A phenylalanine in a loop, next to an aspartate and near a tyrosine on a strand, is the landmark of this site on a PEP-CTERM sorting domain-containing protein from Rhodocyclus. The binder is a 69-residue minibinder. All structures and effects here are computed, and none has been confirmed by experiment.

Target sequence: MKFAHSLIAVALSAAALSAHADSVTPLTTPDWNTFYFADAGSHWLDDFAANAPGNLSFSLSLSGPAWLKVTDLGTTGDVFEVFDNGRSLGLTSAPQLANTQDIGIDFDAAFASRDWSHGQWLLGAGTHVITGLVSRSPVGAGIGGLQVTAVPEPDAYALLLAGLGLLGWAARRRAVRGESVHA

Starting binder: EILYFDPQNRDSGILLLSGARAAEKLGLKRVKVIFIDEDGNEYEREMSLEELFDFIDEYFASDSFPRRR

Computed backbone of the complex, before any changes:
Amino acid sequence: MKFAHSLIAVALSAAALSAHADSVTPLTTPDWNTFYFADAGSHWLDDFAANAPGNLSFSLSLSGPAWLKVTDLGTTGDVFEVFDNGRSLGLTSAPQLANTQDIGIDFDAAFASRDWSHGQWLLGAGTHVITGLVSRSPVGAGIGGLQVTAVPEPDAYALLLAGLGLLGWAARRRAVRGESVHA
Amino acid sequence: EILYFDPQNRDSGILLLSGARAAEKLGLKRVKVIFIDEDGNEYEREMSLEELFDFIDEYFASDSFPRRR
């Protein structure tokens, strides 16, 4: 009984690992998107390591330039190498040593802090598959996040500047007609 | 030495584990854990690392931790 079940369990475990394909998840903007990780040298994961996860990729299509932000979360000390379409963008910043100070589920605060490893890169228009490799993981488990926000298009800036210019021009015409003192 | 745990957020338990391991690695004997209830109220408890790891083990074994496929 136990011997036969152990052999079947071993075979099924090997097949299950092969059948658990890596995930490609659409990256939602402008939200923070979560990834999991375990030991250094492994890829970002689609779930907690104890749940037999697959490697995680984030996919998106961009019509123009956008900022990619990546951050560690929770305790400090983790570092990632970030890839765009298989090309390394580099490492997230050097962190403080691992400590027990916890930021909870607050990606913005972690990204803003020198104590958590983070990075920011400009992405161009087109299709992107974003992945990560764990460079450091002092405690062998953790959560991180990434965020993509679009850079405003040049036409939007042009329209804004034109509108402000029209407002300024209209204000000067009132002053030129001899209206009240203008500071 | 302050850790947060929100049982309404699955990821909070995973972060609690990483925080407990970090505290152990630093040689701490006790930590403060802020528990967050369904209404968002915070309750502080000081725990030994042994108590904390026992709590974490129980939590991951419980129905309170959602399993993935």

The landmark is target Phe48, which meets binder Ile14, Leu17, Phe60 and Phe65. The binder's first helix supplies most of the interface, running from target Asp47 and Tyr36, past Ile143, to the loops carrying Thr75, Asn99 and Val139. Each variant is compared with the reference, the best design so far, initially the starting binder.

## Asp11→Lys

Asp11→Lys is predicted to destabilize the complex severely. The aspartate, on the first helix, hydrogen-bonds to target Tyr36 and lies against both that ring and Ile143. With lysine, the binder cannot be placed reliably. Trading a short hydrogen-bond acceptor for a long cation probably spoils the pairing with the tyrosine.

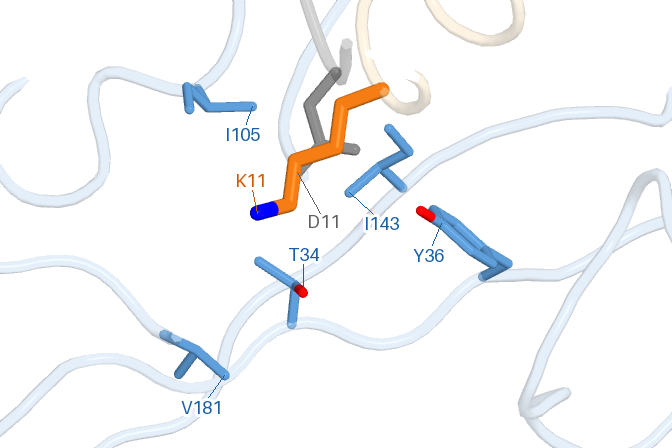
Asp11→Lys, with the old side chain gray, the new one orange and target residues, including Tyr36 and Ile143, blue. Each close-up shows one of several predicted models, with close polar atoms joined by dashes; the description keeps to bonds found in a majority of the models.

## Ile14→Tyr

A large destabilization is predicted for Ile14→Tyr. The isoleucine sits among target Tyr36, Phe48 and Ile143, a hydrophobic setting that suits a compact, branched side chain. The variant has no dependable binding geometry, plausibly because a phenol ring is too bulky for that space.

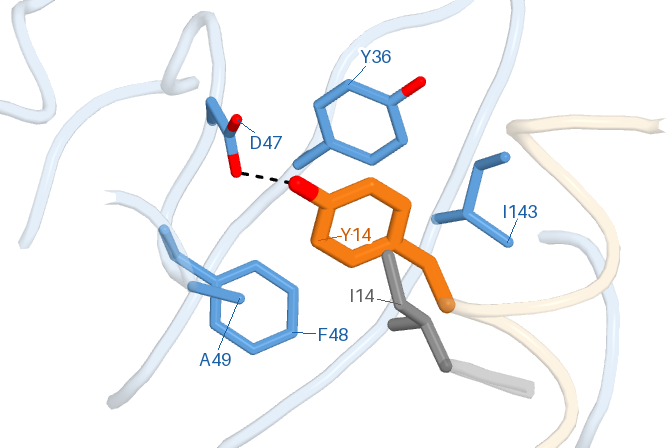
Ile14→Tyr beside target Tyr36, Phe48 and Ile143.

## Ile14→Pro

Ile14→Pro is predicted to destabilize the complex strongly. Proline keeps target Tyr36 and Phe48 but loses Ile143, and the binder shifts. Its Arg10 now hydrogen-bonds to Tyr36, its Asp11 rests against target Thr34 instead of Tyr36, and its Leu15 leaves target Leu73 and Gly74. Proline lacks a backbone amide hydrogen, so it may disturb the helix as well as underfill the site.

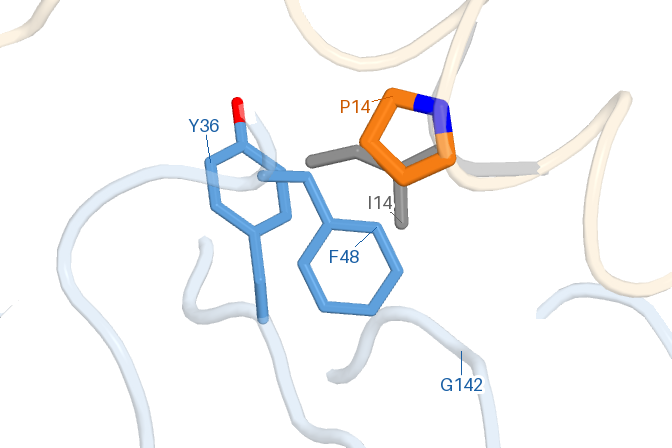
Ile14→Pro near target Tyr36 and Phe48, with the old binder laid onto the new pose.

## Arg21→Met

With Arg21→Met, predicted stability is essentially unchanged, and the reference keeps arginine. Farther along the first helix, this residue lies against target Val139 and hydrogen-bonds to its backbone. Methionine retains only the nonpolar contact, while binder Lys25 settles against target Pro138. The hydrogen bond appears dispensable when the packing is maintained.

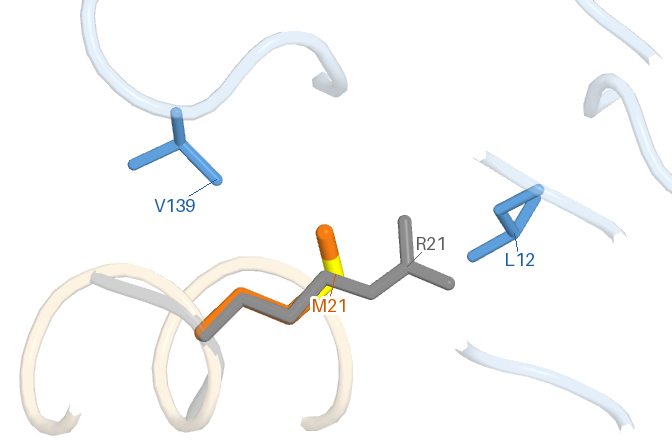
Arg21→Met near target Val139, with the old binder superposed on the new pose.

## Arg21→Gln

Arg21→Gln is predicted to destabilize the complex greatly. No reliable arrangement emerges, so the fate of the contact with target Val139 is unknown. Since methionine is tolerated, lost charge is an unlikely explanation on its own. Arginine and methionine both offer a long nonpolar stretch, which glutamine may be too short and polar to replace.

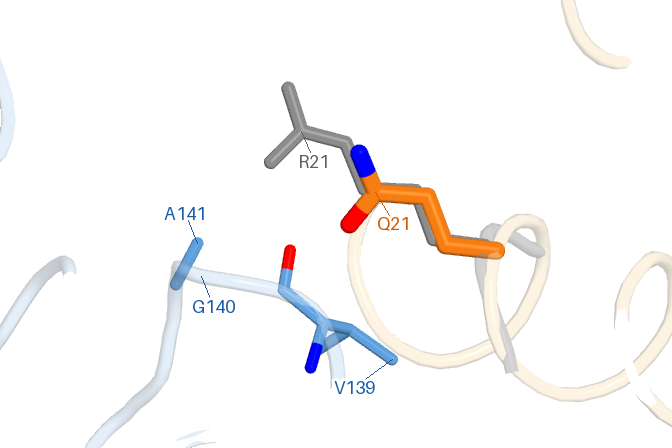
Arg21→Gln beside target Val139, Gly140 and Ala141.

## Phe65→Ala

Phe65→Ala is predicted neither to stabilize nor to destabilize the complex appreciably, and is not carried forward. The phenylalanine reaches target Phe48 from the binder's C-terminal loop, whereas alanine makes no persistent contact. This aromatic pairing seems to add little, perhaps because other binder residues already cover Phe48.

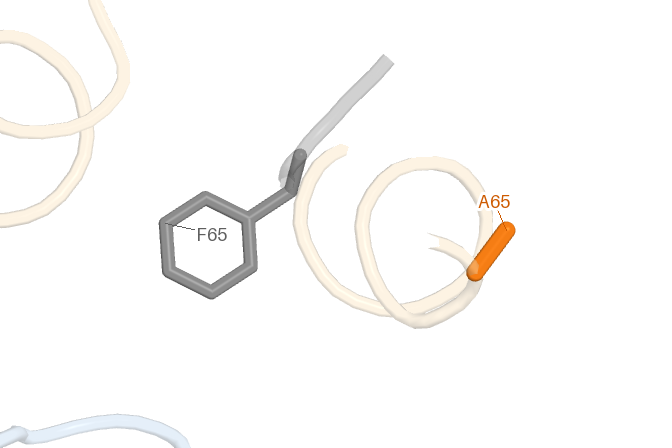
Phe65→Ala, with the old binder laid onto the new pose and no target residue close enough to draw.

## Leu15→Lys

For Leu15→Lys, the prediction is a much less stable complex. From the first helix, leucine fits against target Leu73, Gly74, Gly104, Ile105 and Ile143. The lysine variant cannot be positioned with confidence. A likely cause is the cost of burying a charge against glycines and aliphatic side chains.

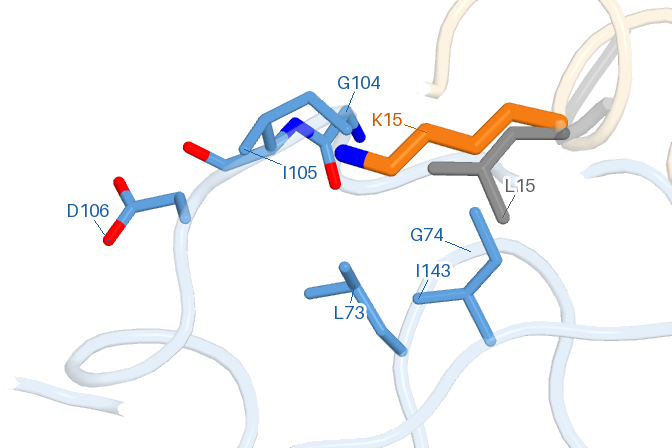
Leu15→Lys among target Gly74, Gly104, Ile105 and Ile143, with the variant laid onto the earlier pose.

## Lys25→Val

Lys25→Val is predicted to destabilize the complex. Lysine, late in the first helix, hydrogen-bonds to the backbone of target Pro138, while valine has no lasting contact. Binder Leu15 also loses target Leu73, although binder Asp11 gains target Ile105 and binder Arg67 bonds to target Asn51. Valine's short reach and inability to donate a side-chain hydrogen bond may contribute.

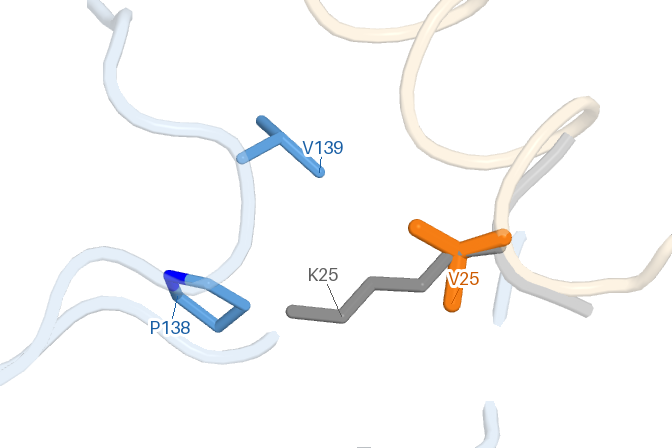
Lys25→Val beside target Pro138 and Val139.

## Pro66→Gln

Pro66→Gln is predicted to stabilize the complex, and this variant becomes the reference. Neither residue makes a sustained contact with the target from this spot in the C-terminal loop, so the contacts do not explain the gain.

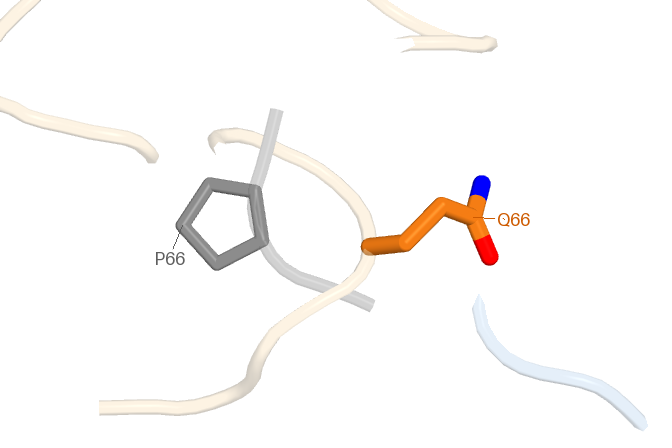
Pro66→Gln, with no target residue near enough to be shown.

## Ala22→Val

A more stable complex is predicted for Ala22→Val, which joins Gln66 in the reference. Alanine, on the first helix, touches only target Thr75. Valine keeps that contact and extends to Ala98, Asn99 and Val139, so its extra methyl groups probably fill spare room between the target's loops. The gain comes even though binder Leu15 loses target Leu73 and binder Lys25 loses its bond to target Pro138, suggesting that this bond is not essential.

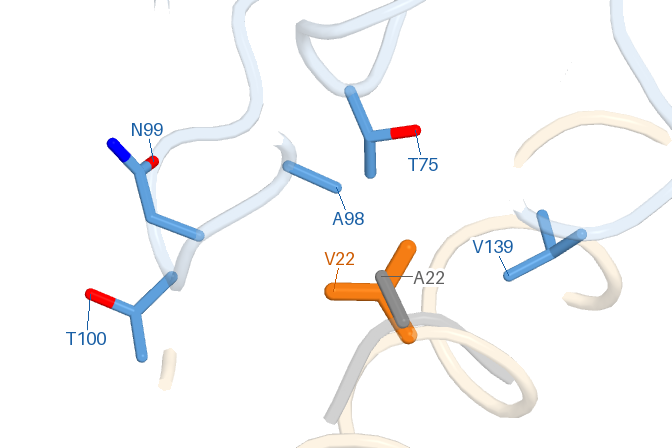
Ala22→Val among target Thr75, Ala98, Asn99 and Val139.

## Gly19→Gln

Gly19→Gln is predicted to destabilize the complex. The mid-helix glycine only grazes target Thr75 and Asp102, whereas glutamine presses against both and hydrogen-bonds to Asp102. Binder Glu1 also gains a bond to target Thr100, and binder Phe65 a contact with Phe48. However, binder Leu15 loses target Gly74 and Ile105, and binder Ser18 loses target Ala141. The larger side chain may prop the helix away from more valuable packing.

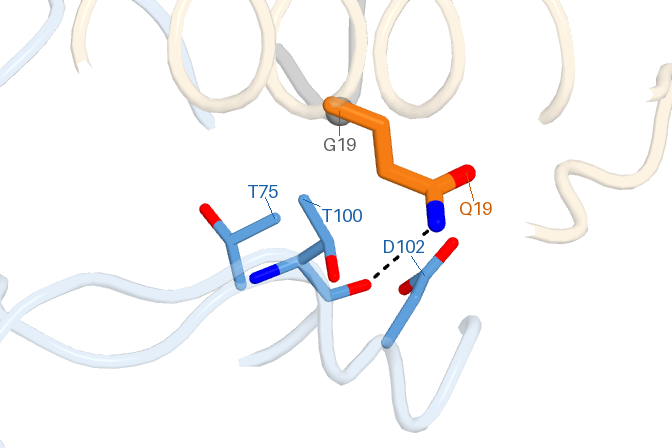
Gly19→Gln beside target Thr75, Thr100 and Asp102.

## Phe60→Lys

Phe60→Lys lowers the predicted stability of the complex. Phenylalanine, on the second helix, leans against target Phe48. Lysine instead hydrogen-bonds to the backbone of target Asp47, and the binder sits in a different orientation. The polar bond apparently cannot replace aromatic cover for Phe48.

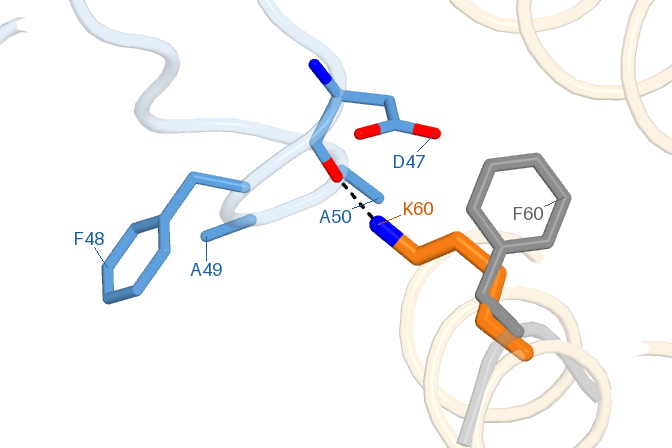
Phe60→Lys near target Asp47 and Phe48, with the old binder superposed on the new pose.

## Ile14→Leu

Ile14→Leu is predicted to destabilize the complex sharply. Leucine holds target Phe48 but gives up Tyr36 and Ile143. The binder shifts, separating its Ser18, Val22 and Leu26 from target Ala141, Ala98 and Asn99, respectively. Taken with tyrosine and proline, this isomer suggests that the site selects for isoleucine's β-branched shape as well as its hydrophobicity.

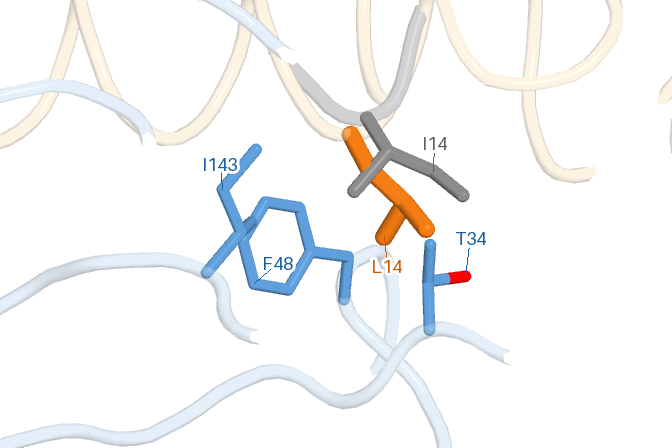
Ile14→Leu near target Thr34, Phe48 and Ile143, with the old binder laid onto the new pose.

## Arg10→Met

Arg10→Met brings a large predicted destabilization. Arginine, early in the first helix, forms a salt bridge with target Asp47. Methionine cannot do so, and the variant yields no trustworthy placement. The charge pair may anchor this end of the helix.

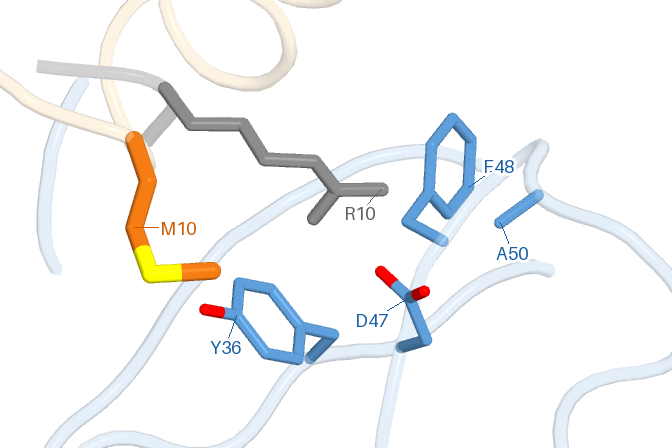
Arg10→Met near target Tyr36, Asp47 and Phe48, with the variant laid onto the earlier pose.

## Arg10→Tyr

Arg10→Tyr is predicted to destabilize the complex heavily. Tyrosine exchanges the salt bridge for contact with target Tyr36. The binder moves, and its Glu1, Leu15 and Ser18 lose target Thr100, Gly74 and Ala141, respectively. Binder Arg69 takes over the pairing with Asp47 without rescuing the variant, which suggests that the charge is needed at position 10 itself.

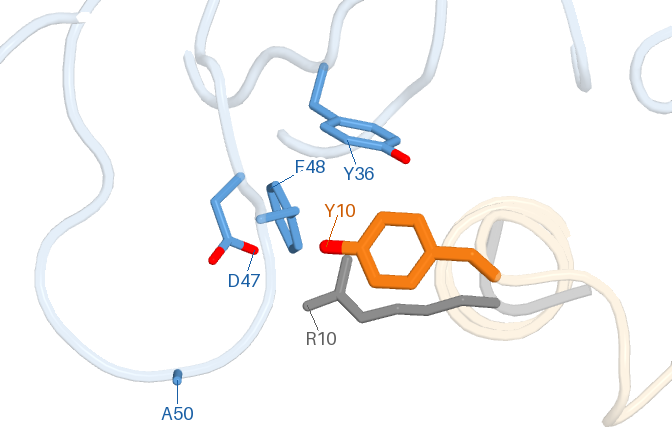
Arg10→Tyr beside target Tyr36, Asp47 and Phe48.

## What the target wants

The best design carries Ala22→Val + Pro66→Gln. Its interface is modelled with confidence, and its complex is predicted to be far more stable than the starting one.

Final binder: EILYFDPQNRDSGILLLSGARVAEKLGLKRVKVIFIDEDGNEYEREMSLEELFDFIDEYFASDSFQRRR

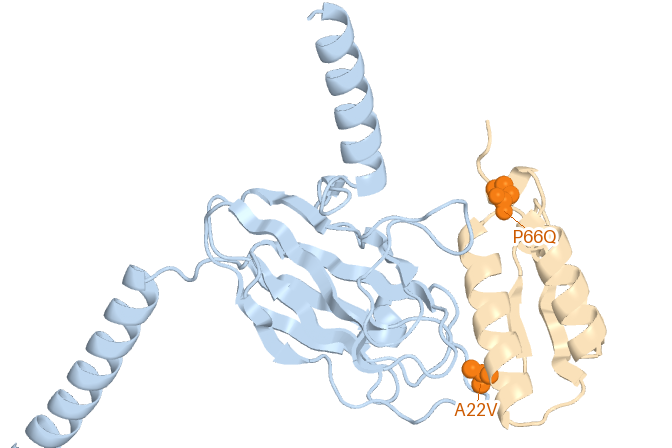
The whole final complex, with the target pale blue, the binder pale orange and the side chains of binder Val22 and Gln66 as orange spheres.

The predictions favor a closely seated first helix with polar anchors at one end: Arg10 for the charge of target Asp47, and Asp11 for a hydrogen bond to target Tyr36. Next come well-fitted hydrophobic side chains, with Ile14 among target Tyr36, Phe48 and Ile143, and Leu15 on the patch around target Gly74 and Ile105. Farther along, they favor a long side chain with nonpolar reach at position 21, against target Val139, and valine over alanine at 22. Lysine is preferred to valine at 25. Outside this helix, binder Phe60 supplies aromatic cover for Phe48, the Phe65 ring appears optional, and glutamine is preferred to proline at 66 for reasons the contacts leave open.

The predictions disfavor removing the charge at binder position 10, reversing it at 11, reshaping 14, or putting lysine at 15 or 60. Glutamine is also best avoided at 21, and at 19, where a new hydrogen bond comes with lost packing along the helix.